# Side-chain requirements for a minibinder against dethiobiotin synthetase

The target is dethiobiotin synthetase from Cyanophyceae, possibly a single domain of it: MNYETARKLLIDQTITTEENPDALLTRMKQGKPPVPGQITSILLALKVVFEALKDAKTLDRELALALYQLSIKAQQLFAAGRKAGIDWPPLLKEDLLRISLASESIFSGIWQTLAPISLGKL

The starting design is a three-helix minibinder of 67 residues: MSAEEFKELIKRDLGPAYKYSPEVKIEIIKNFMKHIEDSDDEDLKEVYEFLKELLEEVEKRLEEEEA

Folding the sequences together gives this model.
Amino acid sequence: MNYETARKLLIDQTITTEENPDALLTRMKQGKPPVPGQITSILLALKVVFEALKDAKTLDRELALALYQLSIKAQQLFAAGRKAGIDWPPLLKEDLLRISLASESIFSGIWQTLAPISLGKL
Amino acid sequence: MSAEEFKELIKRDLGPAYKYSPEVKIEIIKNFMKHIEDSDDEDLKEVYEFLKELLEEVEKRLEEEEA
């Protein structure tokens, strides 16, 4: 997947029109869990965008808005759904944190991640 | 995200928590491979090879179930 395809994938996840009914934000607004593999696909696309842009001095506003919405709006929908009694997948909160760190990494040019759960040693 | 972190996410996606059929697992793996097949990034190249091995394993299990 190239930069333009990854960029479009990320932007499409934030669009709530009829064109993308499986968009992450659309599904979360409906109280639906992400589709199979959707979170990993988003994270792979974020890594592709990061690698393409890590030496760049700018990024376009449309991409910047998508990264903001994936970082913040998705977490707001998660919290609202929990308050409304939605039974989210067990690790969705952690996945949204991964998306937020990846988005921040694109802005900073330094890739940041959650520690692997298997490192459970303190 | 390192190659190891992506591998852990993929193992989780294909693990018992989601209870996907072998057919669904194959589709998920192929989709991940398509996302990264042209990457020059060393971590994503390593993830691609991992996905290739995983695809072969799942396809073998599906053939055994059909026998």

The site centres on a target helix bearing T40, S41, L43, L44, A45, K47, V48 and E51, preceded by P36 and G37 in a loop. Around it lie the target's N-terminal residues M1, N2 and L9, and its L91, D95, R98, W111 and T113. Below, target residues are always identified as such; mutations and all other residues belong to the binder. All structures and binding outcomes are computed predictions, with no measured affinities behind them. Each round mutates the baseline, the best design so far.

1. The starting design receives F6Y, E37Q and D43H. F6 rests against target L43, L44 and K47, while E37 grazes target M1 and D43 grazes target K47. The variant is a poorer predicted binder and is set aside. Y6 keeps the packing and adds a hydrogen bond to the backbone of target L43, but Q37 and H43 make no lasting contact. That bond may not repay the cost of burying a hydroxyl or removing an acid near a lysine.

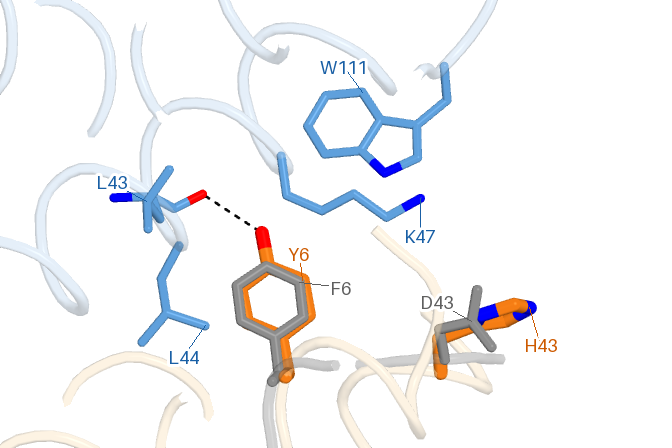
F6Y and D43H beside target L43, L44, K47 and W111, with old side chains gray, new ones orange and target residues blue. These views use one predicted model apiece and draw its polar contacts as dashes; the discussion ignores those that don't recur across predictions.

2. M1T, L9E and Y20F alter residues that lie on target L43 and W111, target R98, and target P36, respectively. The result is a far poorer predicted binder. It cannot be placed reliably on the target, so contacts offer no explanation, though making two hydrophobic interface residues polar is a plausible cost.

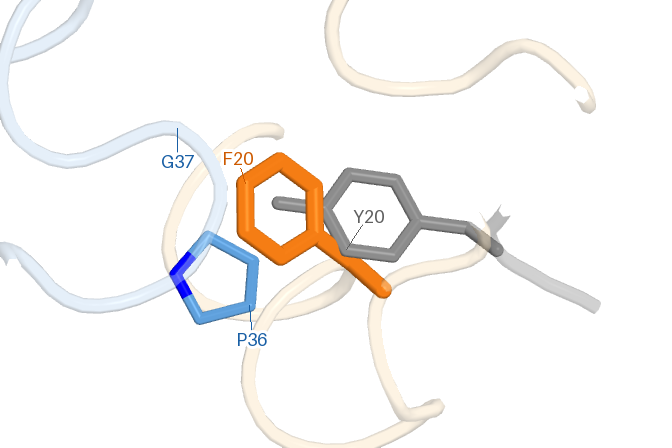
Y20F with target P36 and G37.

3. This round combines E5Y, F6V and E37F. E5 leans on target T113, F6 covers target L43, L44 and K47, and E37 brushes target M1. The mutations yield a much poorer predicted binder, with an uncertain binding mode. Valine may be too short to cover the surface beneath the phenyl ring, but the new aromatics could also interfere.

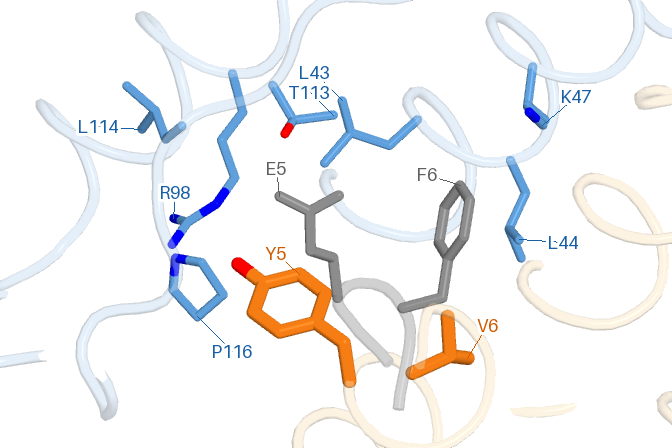
E5Y and F6V near target L43, L44, K47 and T113.

4. M1I, F6V, R12V and L44F are made together. M1 and F6 share target L43, R12 forms a salt bridge with target D95, and binder L44 meets target K47. This design is a far poorer predicted binder and has no dependable placement. Losing both a ring and a charge pair could be responsible.

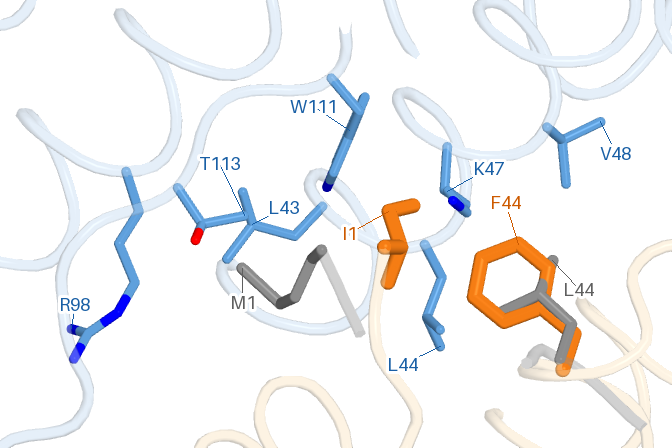
M1I and L44F with target L43, L44, K47 and W111.

5. E5D, F32R and L44R come next. E5 touches target T113, F32 spans target G37, T40 and L44, and binder L44 adjoins target K47. A much poorer predicted binder results, and no convincing complex emerges. Arginine probably fits badly in both places, bringing charge against a leucine in one and toward a lysine in the other.

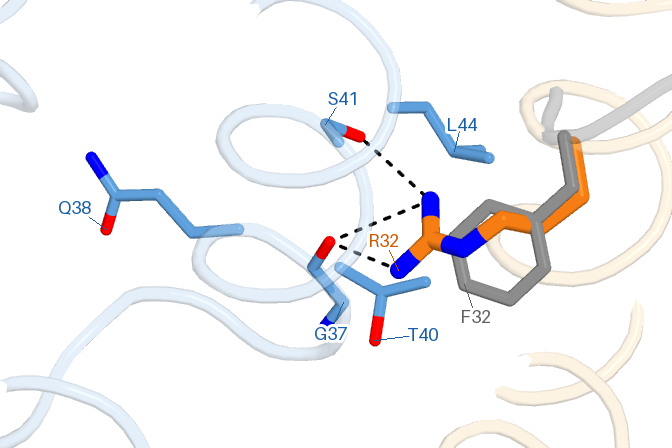
F32R beside target G37, T40, S41 and L44.

6. F6L, L9V and L44R change the ring over target L43, L44 and K47, the leucine on target R98, and the leucine on target K47. The variant is a far poorer predicted binder, so the starting design remains the baseline. Its orientation is unresolved; reduced packing from the first helix and charge repulsion are both possible causes.

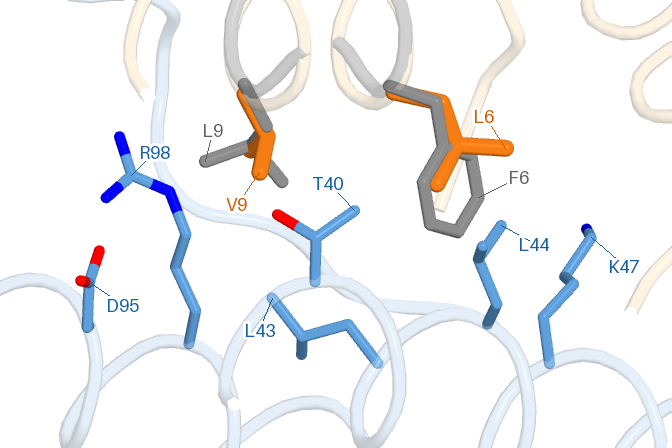
F6L and L9V near target T40, L43, L44, K47 and R98.

7. P22N, E23K and H35I all fall in the second helix. P22 and E23 have no stable partner, whereas H35 sits against target M1, L9 and S41. This is a far better predicted binder, and it becomes the baseline. I35 preserves those contacts and a main-chain hydrogen bond to target M1, while also reaching target L44 and A45. A branched hydrocarbon likely suits this mostly nonpolar pocket better than a polar imidazole, although the other two mutations may contribute.

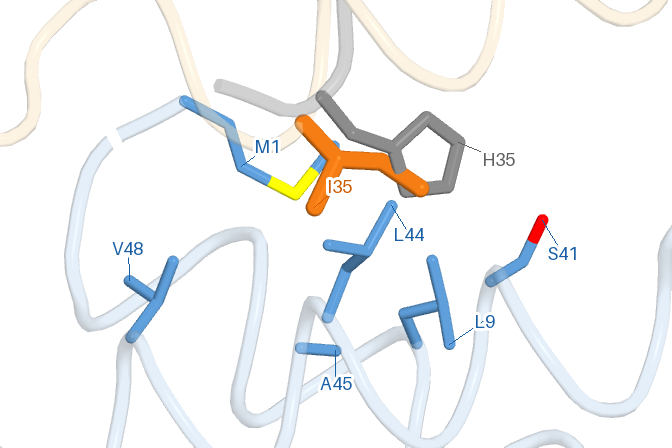
H35I among target M1, L9, S41, L44 and A45.

8. I28Y, I35V and L44W replace the isoleucine on target P36, the isoleucine in the pocket, and the leucine on target K47. Together they make a much poorer predicted binder, which is dropped. The binder shifts, with Y28 hydrogen bonding to target T40 and W44 lying on target L44. V35 retains only target M1 and S41. The larger aromatics may displace the binder just as valine leaves the pocket underfilled.

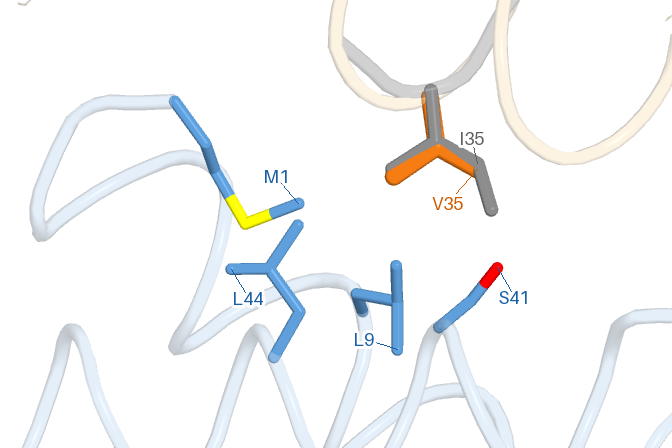
I35V with target M1, L9, S41 and L44.

9. The mutations are S2N, V24K and N31P. Of the old residues, only N31 has a steady contact, a hydrogen bond to target S41. The variant is a better predicted binder, and all three mutations carry forward. Binder N2 now brushes target W111 and K24 brushes target P36, but the bond from position 31 disappears, as does a salt bridge between D41 and target K47. These contacts do not explain the gain.

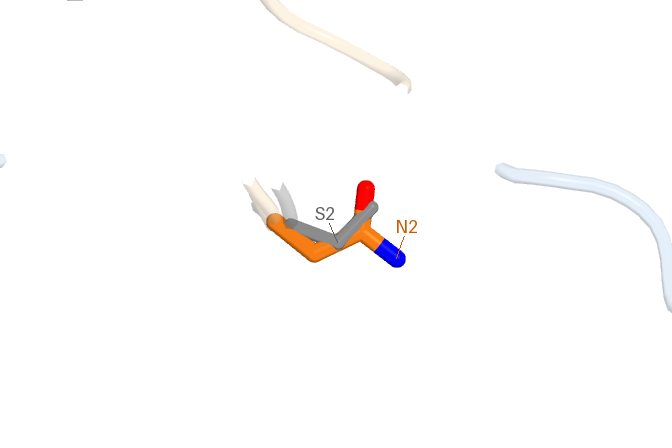
S2N, with no target residue close enough to be drawn.

10. I35A, D41L and L44F affect the pocket residue, an acid close to the like-charged target E51, and the leucine on target K47. The outcome is a far poorer predicted binder, leaving the baseline unchanged. L41 lies against target K47, V48 and E51, and F44 adds target L44, but A35 reaches only target M1. Emptying the pocket seems to outweigh the extra packing and the relief of repulsion.

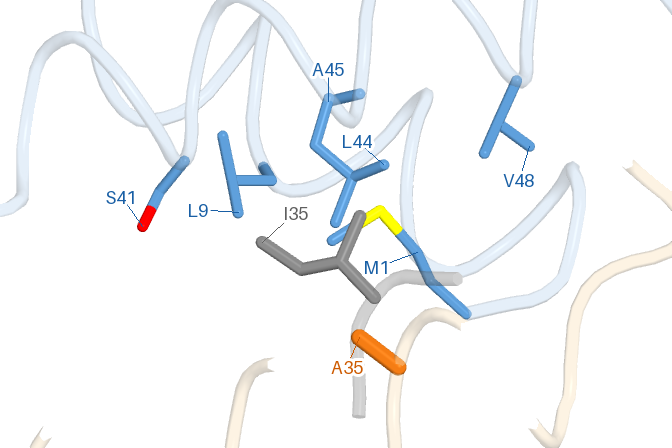
I35A among target M1, L9, S41, L44 and A45.

11. F32E, I35T and I36V modify three second-helix residues that converge on target L44, with F32 also covering target G37, T40 and S41. The design is a much poorer predicted binder and is not kept. E32 holds only target T40, T35 only target M1 and L44, and V36 still meets target L44. Polar side chains probably cover this hydrophobic patch less effectively and are costly to remove from water.

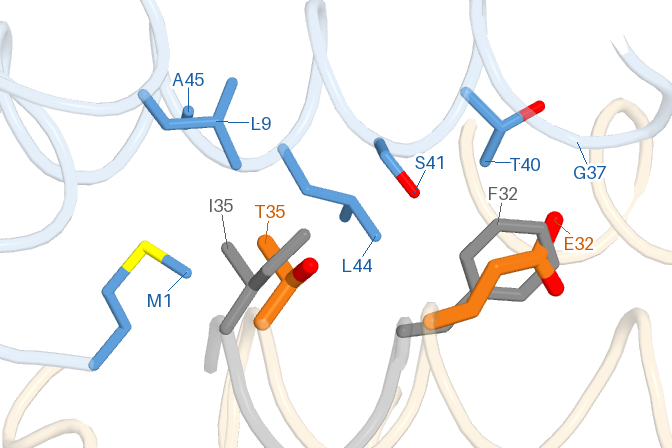
I35T and F32E beside target M1, G37, T40, S41 and L44.

12. E5Y, K24S, E27K and I35F are introduced together. E5 hydrogen bonds to target T113, K24 grazes target P36, E27 has no regular partner, and I35 occupies the pocket. They produce a far poorer predicted binder, and the baseline stands. No reliable complex is obtained. A rigid phenyl ring may be too bulky for the pocket, though its effect is not isolated.

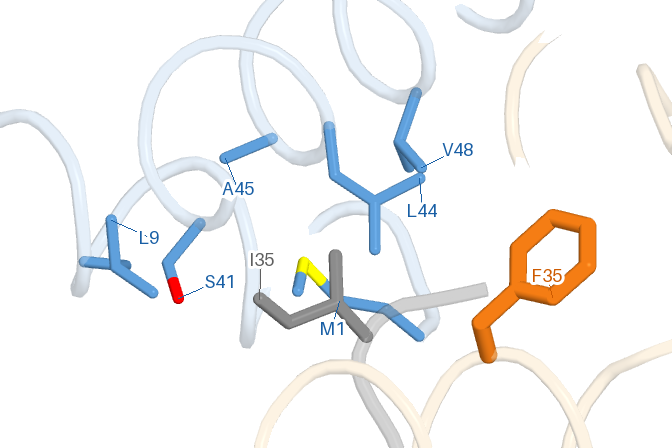
I35F with target M1, L9, S41, L44 and A45.

13. This round makes E5D, F32M, D38G and E63A. E5 bonds to target T113, F32 covers target G37, T40, S41 and L44, D38 bonds to the backbone of target M1, and E63 has no steady contact. A better predicted binder emerges and becomes the baseline. M32 keeps the ring's partners except target S41, D5 disengages, and G38 skims target N2. Elsewhere, binder L9 trades target R98 for target T40, D13 gains target G37, and binder L44 gains target V48. Flexible methionine may let the binder settle along the central helix, but the credit belongs to the set.

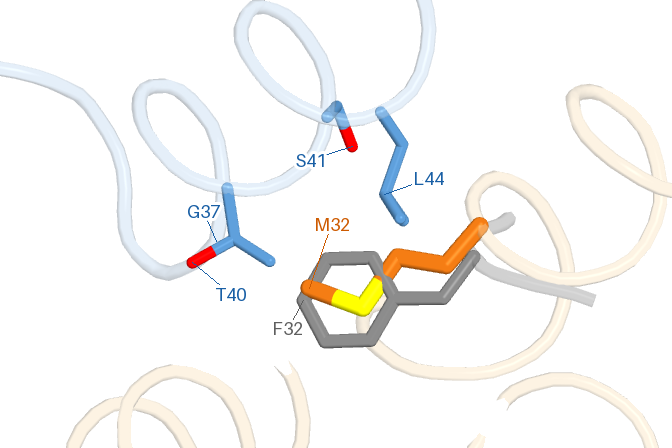
F32M beside target G37, T40, S41 and L44.

14. F6V, L9E, D13H and I35Y span two helices. F6 lies over target L43, L44 and K47, binder L9 and D13 both engage target T40, and I35 contacts target L9, S41, L44 and A45. The variant is a far poorer predicted binder and is discarded. With its placement uncertain, the cause is unclear, although a small residue at position 6 and a large ring at 35 both echo earlier losses.

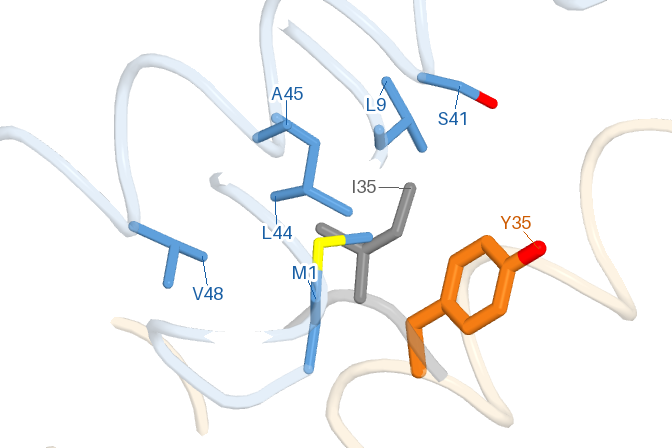
I35Y among target M1, L9, S41, L44 and A45.

15. Y20D, M32T and S39T follow. Y20 rests on target P36, M32 on target G37, T40 and L44, and S39 lightly on target N2. This combination is a much poorer predicted binder, so the baseline holds. D20 loses its contact, T32 only skims target S41 and L44, and T39 behaves like the serine. The shorter, more polar residues at 20 and 32 probably give up useful nonpolar packing.

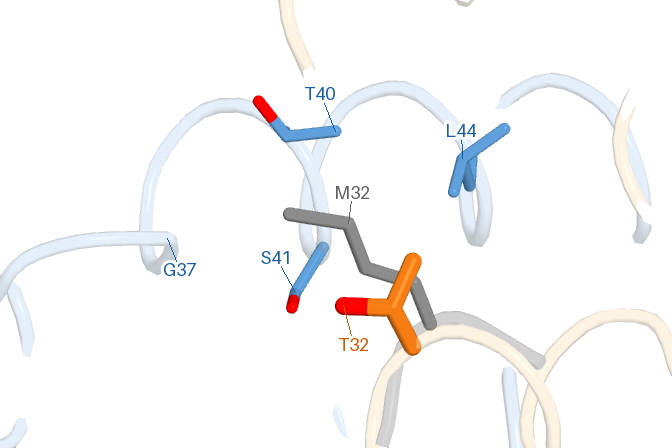
M32T with target G37, T40, S41 and L44.

16. The baseline receives N2Y, D13N and K34T. Binder N2 grazes target T113, D13 touches target G37 and hydrogen bonds to target T40, and K34 grazes target N2. What results is a far poorer predicted binder, which is not retained. N13 and T34 keep the old contacts. Y2 lies on target W111 and bonds to its backbone, while binder M1 loses its own bond there and its contact with target L43. Tyrosine may displace the methionine, or the charge at 13 may matter; the contacts do not settle which.

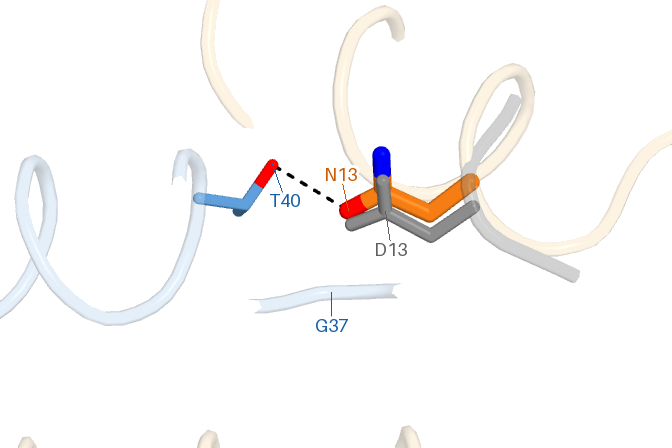
D13N beside target G37 and T40.

17. L9Q, I28V and K34R alter residues that meet target T40, target P36 and, faintly, target N2. The variant is a poorer predicted binder and does not replace the baseline. Q9 stays on target T40 and adds a hydrogen bond to target R98, but V28 only brushes target P36 and G37, and R34 has no lasting partner. Although Y18 now reaches target P36, the new contacts apparently fail to offset weaker hydrophobic packing.

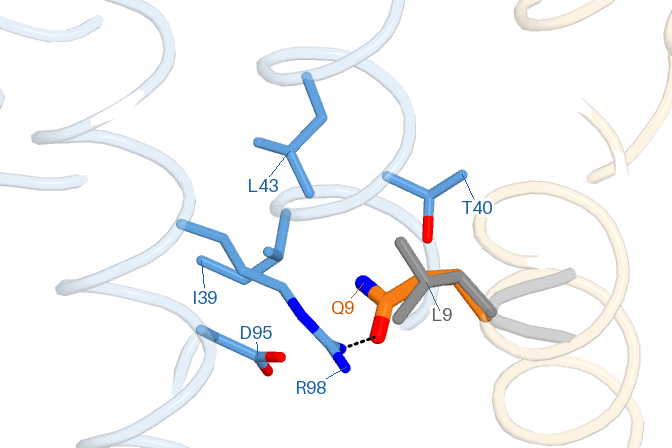
L9Q near target T40, L43, D95 and R98.

18. F6Y, M32E, E37R and D41S are combined. F6 and M32 both lie on target L44, E37 makes a backbone hydrogen bond to target N2, and D41 abuts target E51. The design is a far poorer predicted binder, with no trustworthy binding mode. Burying a charge at position 32 is a likely contributor, consistent with rounds 5 and 11.

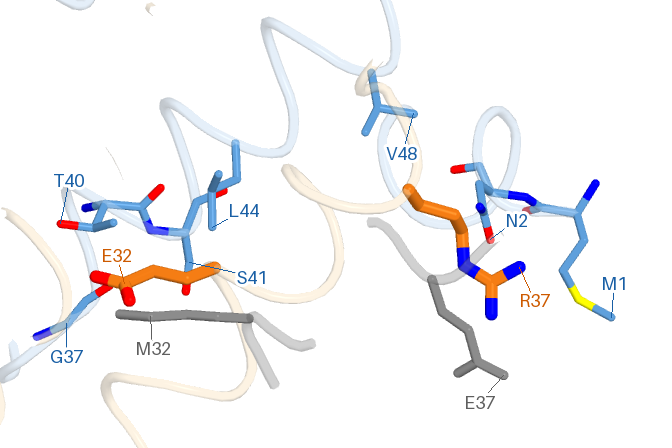
M32E and E37R with target M1, N2, G37, T40 and L44.

The best design overall comes from round 13 and is a far better predicted binder than the start. It carries P22N, E23K and H35I from round 7, S2N, V24K and N31P from round 9, and E5D, F32M, D38G and E63A from round 13, and its interface is modelled with confidence.

Its sequence is: MNAEDFKELIKRDLGPAYKYSNKKKIEIIKPMMKIIEGSDDEDLKEVYEFLKELLEEVEKRLAEEEA

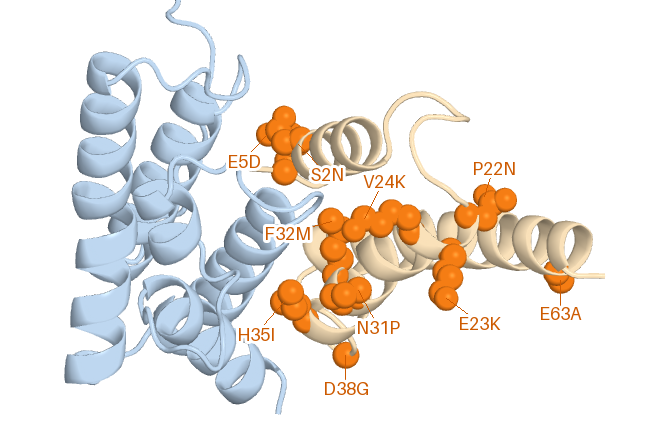
The whole final complex, with the target pale blue, the binder pale orange and the side chains that differ from the start as orange spheres.

Against this target, the predictions favor a hydrophobic cluster around target L44, supplied by binder positions 6, 32, 35 and 36. Because every round changes several residues, each individual preference is an inference. Position 35 appears best served by isoleucine, which reaches target L9, S41, L44 and A45; smaller residues cover less of that pocket, and phenylalanine or tyrosine accompanies the loss of a defined complex. Position 32 favors a large nonpolar side chain, methionine or phenylalanine, over a charged or short polar one. Position 6 favors phenylalanine against target L43, L44 and K47, and position 36 retains isoleucine.

Around this core, the favored design keeps Y20 and I28 on target P36, M1 on target L43, leucine at 9 on target T40, and leucine at 44 on target K47 and V48. Its polar contacts include D13 with target T40 and R12 with target D95. The predictions argue against shrinking these hydrophobic residues, introducing charge among them, or trading their packing for an extra hydrogen bond.